The target is the hydrogenase maturation nickel metallochaperone HypA from Methanothrix.

Target sequence: MSGKAIISLLFEDGDYKESGDIILMCDQAGFKALLENLVIESRKHIAAQEKQPEFICLECGHKFYSAHAAEAAAFGDGCPSCSGSDIEVA

Starting minibinder: SLPMVLDYEDDNGNPRTVTLKEGETEDLVIKVDGERITIRVTRIGDDTLLMKRRVDGFTVTAIVTFVNN

Folding the sequences together gives this model.
């Protein structure tokens, strides 16, 4: 492996935003490994962050990290995961 | 510029190939640790992909730049 991939991540929920970066030692031929590592590192970032969910969907457990996102779900198209509208303070 | 050819394994373990011209978007479905995950991939430059997916209440956007030495 002679190349690398530089990955800039943005995590968003409504108006809440957080960013991170990863460097992987792979090229286009290593795309399978890149996808797997992208998913794993994103999970690690979310698990390590201090930001707590502000609302949850009581029907499926979907987490909302901003009131803006929760309001859009409750009064709009429903929960992004299950389409339910039973969204409460976490 | 030449199409970008990317090989991966789908959510059933089958080898797949996606070919992207600049501006093209494809949805890839993979499995990581038993979880099925859909990643929307757009080629935004010669060596650059934009990827989007949802994770634990977040929309996650990744800008991936391949750098050759």
């Amino acid at each position: 492996m002679s190349g690398k991939a530089i990955i800039s991540l943005l995590f968003e929920d409504g108006d809440y935003k957080e960013s991170g970066d990863i460097i992987l030692m792979c090229d286009q031929a290593g795309f399978k490994a890149l996808l797997e590592n992208l998913v794993i590192e994103s999970r690690k970032h979310i698990a390590a962050q201090e930001k707590q969910p502000e609302f949850i969907c009581l029907e499926c457990g979907h987490k909302f990290y901003s009131a803006h996102a929760a309001e859009a779900a409750a009064f709009g198209d429903g929960c992004p995961s299950c389409s339910g509208s039973d969204i409460e303070v976490a | 510029s030449l199409p970008m050819v990317l090989d991966y394994e789908d959510d059933n373990g089958n080898p797949r190939t996606v070919t992207l011209k600049e501006g093209e978007t494809e949805d890839l479905v993979i499995k990581v640790d038993g979880e099925r995950i859909t990643i929307r991939v757009t080629r935004i430059g010669d060596d650059t992909l934009l990827m989007k997916r949802r994770v634990d209440g977040f929309t996650v956007t990744a800008i991936v730049t391949f750098v050759n030495n």

Nothing here was measured: the structures and the effects on binding all come from computational prediction.

## Step 1: I30E, I37W, F58H, N68E

The binder's Ile30 and Ile37 rest on Leu35 and Val39 of a target helix, its Phe58 nestles among target residues including Phe11, Tyr16 and Ile46, and its Asn68 has no regular partner. Put simply, these substitutions are predicted to make the binder stick far less tightly. The variant cannot be placed reliably on the target, perhaps because hydrophobic contacts have turned polar. The starting sequence remains the working design.

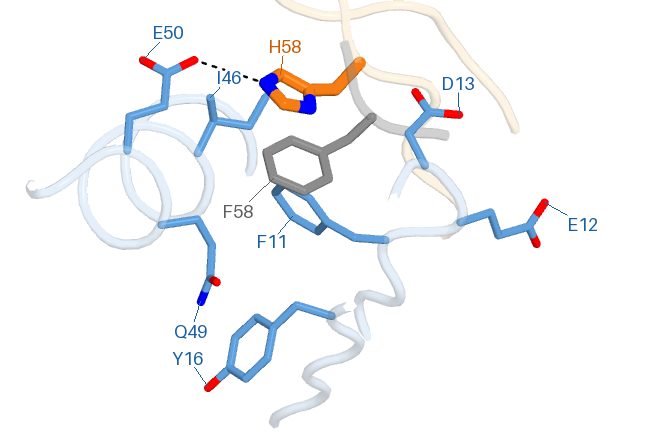
F58H, with the old side chain gray, the new one orange, and target residues including Phe11, Tyr16 and Ile46 blue. The close-ups each come from a single predicted structure, whose polar contacts are dashed; only those that persist from model to model count as bonds in the text.

## Step 2: D56Y, F66T

Binder Asp56 only grazes the target, while binder Phe66 lies against target Ala5, Asp27, Gln28 and Leu34. When D56Y and F66T enter the working design, predicted binding declines sharply, and both are dropped. No dependable binding orientation emerges. I suspect the loss of the phenyl ring, though the two changes cannot be separated.

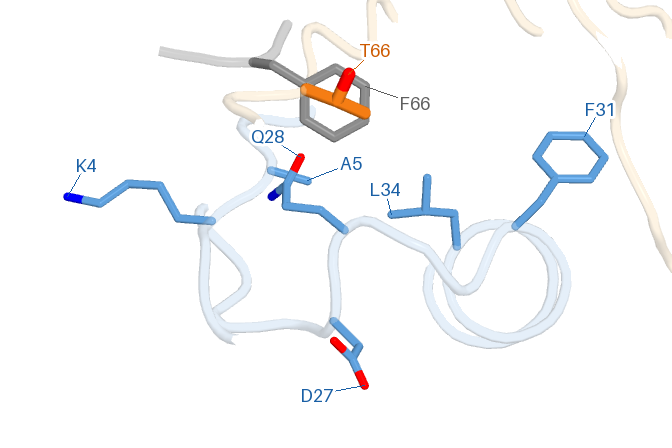
F66T beside target Ala5, Asp27, Gln28 and Leu34.

## Step 3: D7P, I63F

Asp7, in the binder's first strand, brushes target Phe31 and Lys32; Ile63, in its sixth, shares a backbone hydrogen bond with target Ser8. The pair boosts predicted affinity and joins the working design.

Binder Pro7 packs against target Ala29 and forms a backbone hydrogen bond with target Lys32, which also gains a salt bridge to binder Glu9. Binder Phe63 simply keeps the strand pairing. Proline may hold the first strand in a favorable shape, although it was not tried alone.

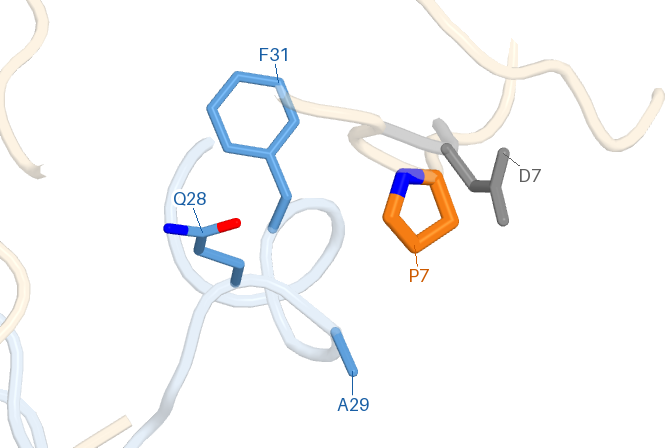
D7P near target Gln28, Ala29 and Phe31.

## Step 4: T61R

Binder Thr61, in the sixth strand, pairs through its backbone with target Leu10. I'd call T61R a loser for predicted binding, so threonine stays. The arginine keeps the backbone bond and even adds a salt bridge to target Glu12, so the contacts don't explain the decline. Possibly an exposed ion pair fails to repay the loss of threonine's preference for strands.

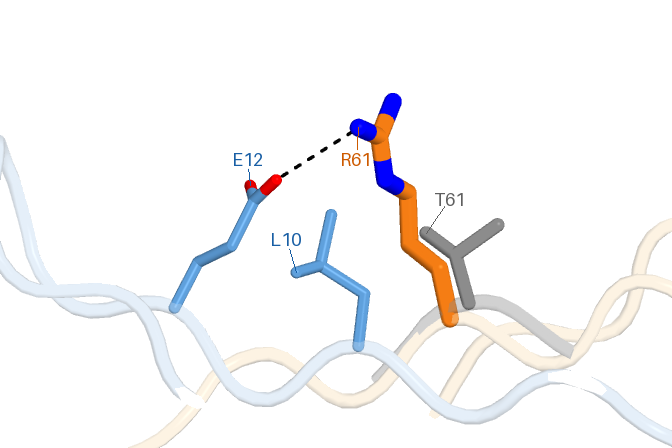
T61R alongside target Leu10 and Glu12.

## Step 5: F58L, V64L

Binder Phe58 spans a broad patch including target Phe11, Tyr16, Ile46 and Tyr65, and binder Val64 touches target Ile7. Once both are leucine, affinity is expected to be lower, and neither is kept. Binder Leu64 additionally reaches target Ala5 and Leu34, but binder Leu58 gives up target Phe11, Glu12, Asp13 and Gln49. With nothing nearby to compensate, that smaller footprint may be the cost.

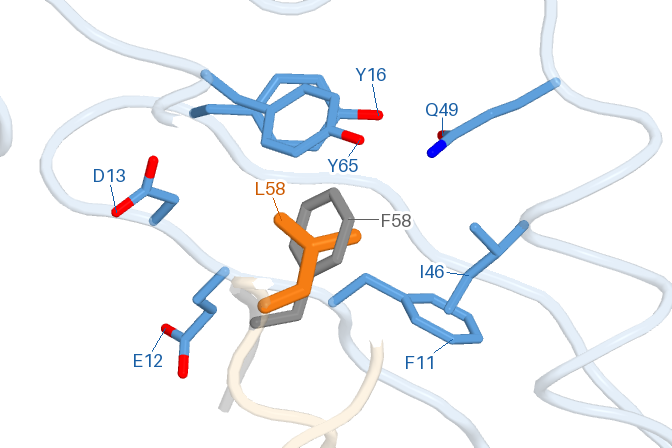
F58L among target Phe11, Tyr16, Ile46 and Tyr65.

## Step 6: E35R, T65K, F66M, N68H

Binder Glu35 forms a salt bridge with target Arg43. Near the binder's end, Thr65 pairs with target Ile6, Phe66 covers the patch around target Leu34, and Asn68 hardly makes contact. Put simply, this set loosens the modelled grip greatly, and it is discarded.

The strand pairing survives, but the salt bridge goes, the methionine only skims the target, and the binder's first strand loses target Gln28 and Ala29. Charge repulsion and the missing ring are both plausible causes.

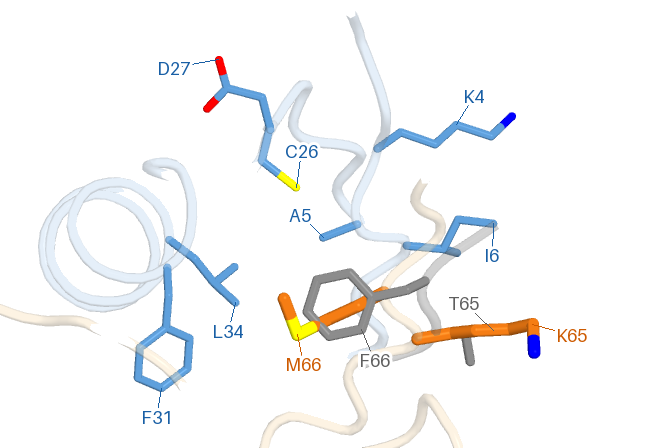
F66M and T65K near target Ala5, Ile6, Phe31 and Leu34.

## Step 7: V32M, D47N, G57L, V64W

Binder Val32 sits on target Glu36, Val39 and Ile40, and binder Val64 on target Ile7; the binder's loop residues Asp47 and Gly57 make glancing contact. With all four substitutions introduced, computed binding falls steeply, so the working design stands.

Binder Met32 keeps the valine's partners, whereas binder Trp64 leaves target Ile7 for neighbors including Cys26, Phe31 and Leu34. The binder shifts and loses target Gln28 and Ala29, which suggests that the bulky indole levers it out of position.

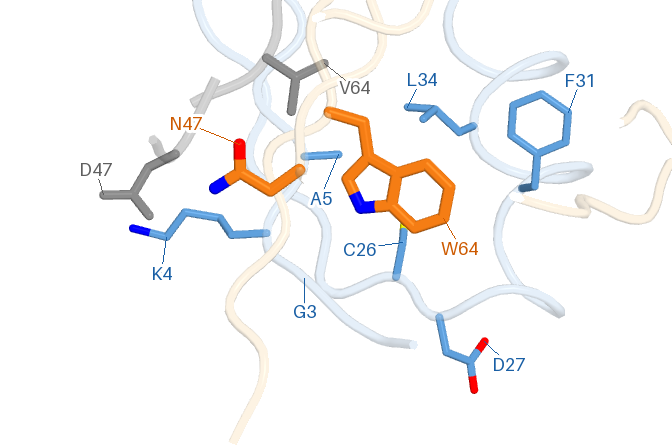
V64W and D47N with target Ala5, Cys26, Phe31 and Leu34.

## Step 8: E35D

This substitution shortens binder Glu35, the fourth-strand partner of target Arg43. It leaves predicted affinity about the same and is not adopted. Aspartate makes the same salt bridge, so charge seems to matter more here than reach.

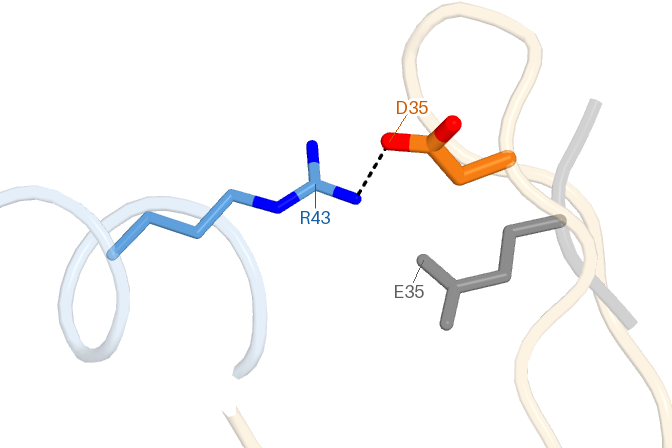
E35D facing target Arg43.

## Step 9: L6M, D56P, G57V, F58M

Binder Leu6 lies on target Gln28 and Phe31. The binder's Asp56 and Gly57 form a lightly engaged loop leading into its well-packed Phe58. I'd call this combination a heavy loser for predicted binding, and it is set aside.

Binder Met6 keeps its partners and binder Val57 finds target Gln49 and Glu50, but binder Met58 holds only target Phe11, Ile46 and Gln49. Proline and valine may also strain the turn.

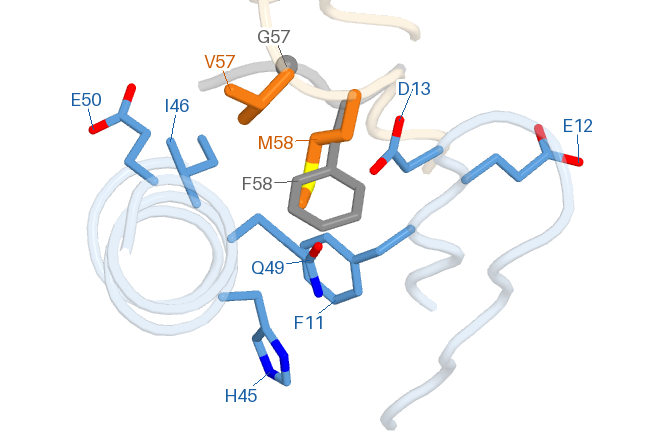
F58M and G57V near target Phe11, Ile46, Gln49 and Glu50.

## Step 10: M51L, V55D, V64W, F66L

In the binder's fifth strand, Met51 touches target Phe31, Leu35 and Leu38, and Val55 touches target Ile46. In its sixth, Val64 meets target Ile7, and Phe66 the patch around target Leu34. Once these substitutions are in, expected affinity is far lower, and none goes forward. The complex is too uncertain to read contacts from, though both tryptophan at 64 and replacement of binder Phe66 featured in earlier large losses.

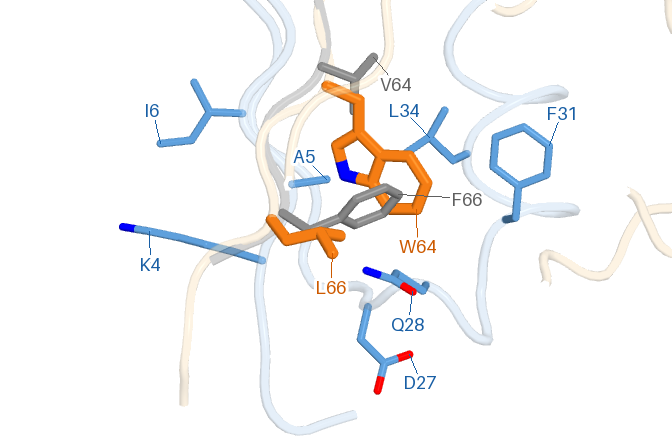
V64W and F66L, laid onto the working design's pose, near target Ala5, Phe31 and Leu34.

## Step 11: Y8W, F66I

Binder Tyr8 leans on target Leu35, and binder Phe66 on target Ala5, Asp27, Gln28 and Leu34. Put simply, the pair is predicted to make the binder hold on far less tightly, and it is rejected. The tryptophan adds target Phe31 and Lys32, but the isoleucine scarcely reaches the target. A short, branched side chain probably cannot fill the ring's space, though the tryptophan may share the blame.

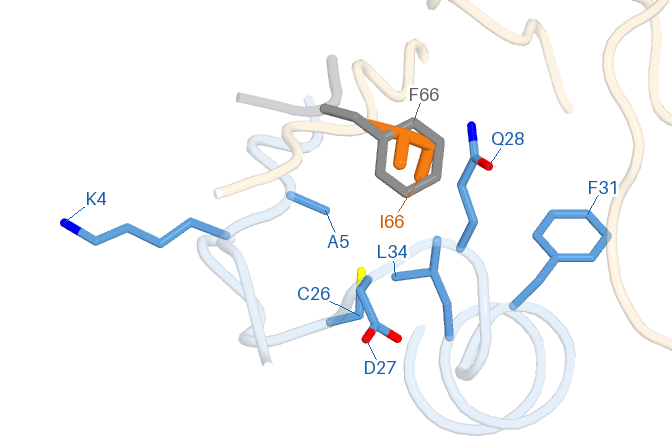
F66I beside target Lys4, Ala5, Gln28 and Leu34.

## Step 12: L49I, M51R

Binder Leu49 and Met51 both touch target Phe31, and the methionine extends to target Leu35 and Leu38. When L49I and M51R are introduced, modelled binding declines, so the working design is unchanged. Neither new side chain holds a contact, and binder Val32 and Asp33 lose their bonds to target Arg43. A charged arginine is probably ill suited to this greasy helix face.

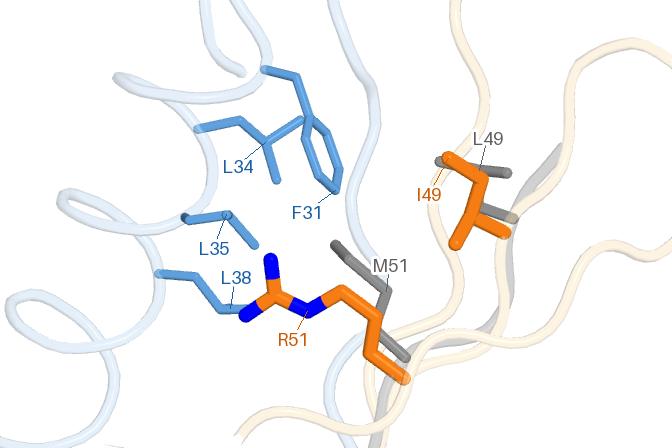
M51R and L49I opposite target Phe31, Leu34, Leu35 and Leu38.

## Step 13: F63V, T65I

Binder Phe63 and Thr65 make backbone hydrogen bonds with target Ser8 and Ile6. These substitutions essentially spare predicted affinity and are not retained. Both bonds persist, as one would expect of strand-friendly residues where the main chain does the work. The tolerance at 63 also hints that proline drove the gain in step 3.

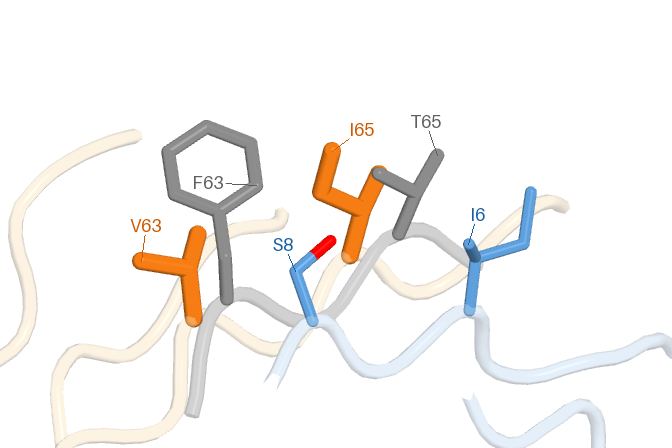
F63V and T65I alongside target Ile6 and Ser8.

## Step 14: R53F

Arg53, in the binder's fifth strand, rests against target Val39. I'd call R53F a winner for predicted binding, and it enters the working design. The ring settles on target Leu38 and Ser42, while binder Val55 moves from target Ile46 to Arg43. This substitution came alone, so the credit is its own; an uncharged aromatic likely suits this largely nonpolar stretch of helix better.

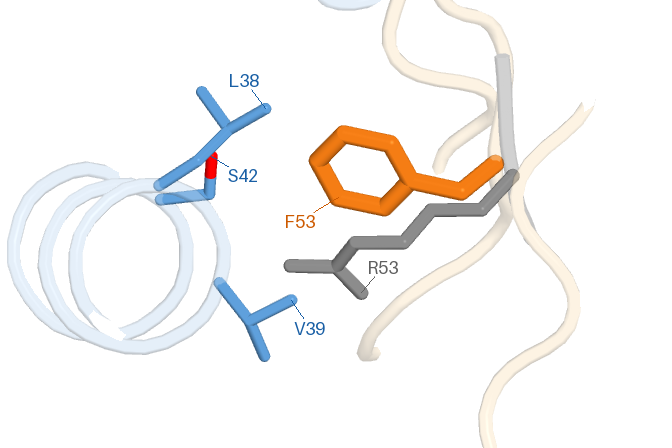
R53F against target Leu38, Val39 and Ser42.

## Step 15: M51I, F58Y

Binder Met51 now touches target Phe31 and Leu35, and binder Phe58 still occupies the patch around target Phe11, Ile46 and Tyr65. Once M51I and F58Y are in the sequence, computed affinity is lower, and both are left behind. The isoleucine gains target Leu38, the new tyrosine loses target Tyr65, and binder Tyr8 slips off target Leu35. These mixed changes offer no clear explanation.

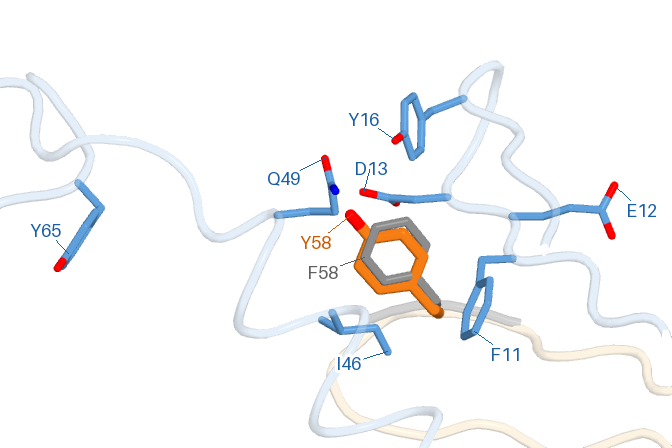
F58Y among target Phe11, Tyr16, Ile46 and Tyr65.

## Step 16: M51A, T61R, F63T, V67L

Binder Met51 lies on the target helix, while binder Thr61, Phe63 and Val67 pair with target Leu10, Ser8 and Lys4. Put simply, the variant is predicted to stick about as before, so it is not taken up.

The backbone bonds all hold, and binder Arg61 again bridges to target Glu12. Alanine surrenders most of the methionine's packing, but binder Ile39, Phe53 and Val64 pick up helix contacts, which may compensate.

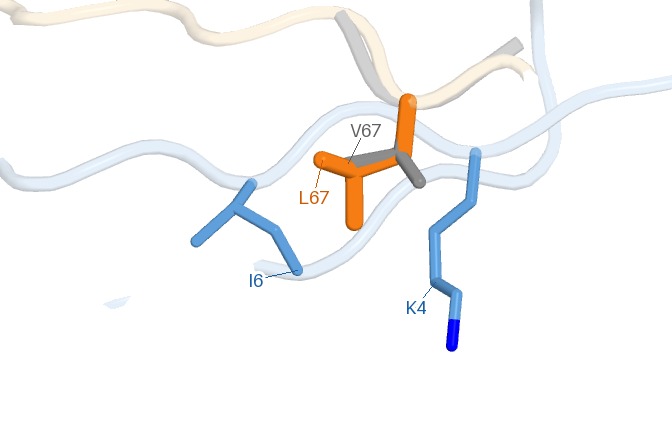
V67L next to target Lys4 and Ile6.

## Step 17: V32M, F53Y, G57R, F58L

Binder Val32 touches target Glu36, Val39 and Ile40, and binder Phe53 covers target Leu38 and Ser42. The binder's Gly57 hovers near target Asp13, and its Phe58 fills the patch around target Phe11. When these four substitutions are introduced, predicted binding improves, and all are carried forward.

Binder Tyr53 hydrogen bonds to target Ser42 and the backbone of target Leu38, and binder Arg57 forms salt bridges with target Asp13 and Glu50. The methionine keeps the valine's partners, while the leucine packs only against target His45 and Ile46. The new polar bonds may outweigh that reduced packing, but no single substitution can claim the gain.

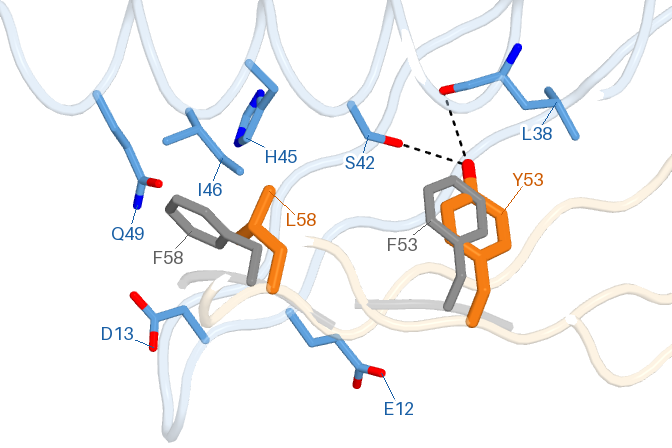
F58L and F53Y with target Leu38, Ser42, His45 and Ile46.

## Step 18: Y8H, D56L

Binder Tyr8 now only brushes target Phe31, Lys32 and Leu35, and binder Asp56 rests on target Ile46. The pair compromises predicted affinity and is dropped. The leucine still meets target Ile46, the histidine just grazes target Leu35, and binder Pro7 loses its backbone bond to target Lys32. Tyrosine may help position the first strand despite its light contact.

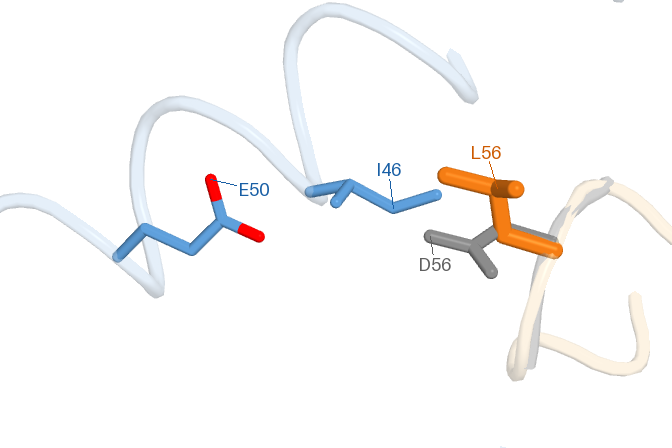
D56L beside target Ile46 and Glu50.

## The final design and what HypA wants

The best design is the one from step 17, predicted to bind far better than the start, with a confidently modelled interface. It carries D7P, V32M, R53Y, G57R, F58L and I63F.

Final sequence: SLPMVLPYEDDNGNPRTVTLKEGETEDLVIKMDGERITIRVTRIGDDTLLMKYRVDRLTVTAFVTFVNN

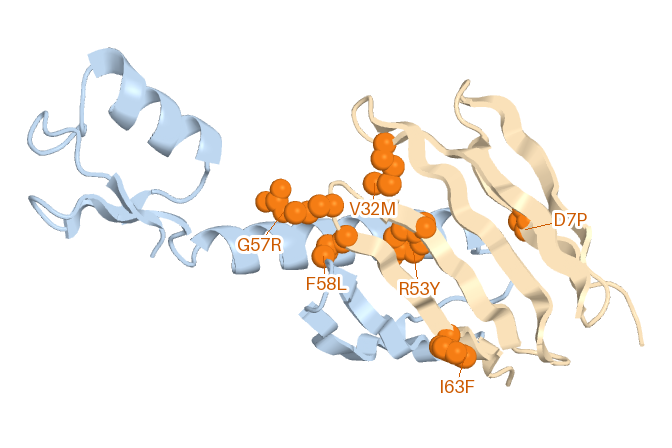
The final complex, with the target pale blue, the binder pale orange, and side chains that differ from the start as orange spheres.

The predictions favor a binder that extends the target's sheet while covering its helix. Binder positions 59, 61, 63, 65 and 67 supply the backbone pairing, with considerable side-chain freedom at 63. Nonpolar residues at binder positions 6, 28, 30, 32, 37, 39, 49 and 51 cover target Phe31, Leu35, Leu38 and Val39. An aromatic is preferred to arginine at 53, and phenylalanine is favored at 66: every variant replacing it fared far worse, though always alongside other changes.

Around this core, the predictions favor acidic residues at binder positions 33 and 35, facing target Arg43. Proline at 7 and arginine at 57, the latter between target Asp13 and Glu50, each belong to a winning combination. Position 58 stays hydrophobic, with leucine succeeding only in the company it had in step 17. The results argue against tryptophan at 64, charge against the nonpolar helix face, and assuming that an extra salt bridge must help.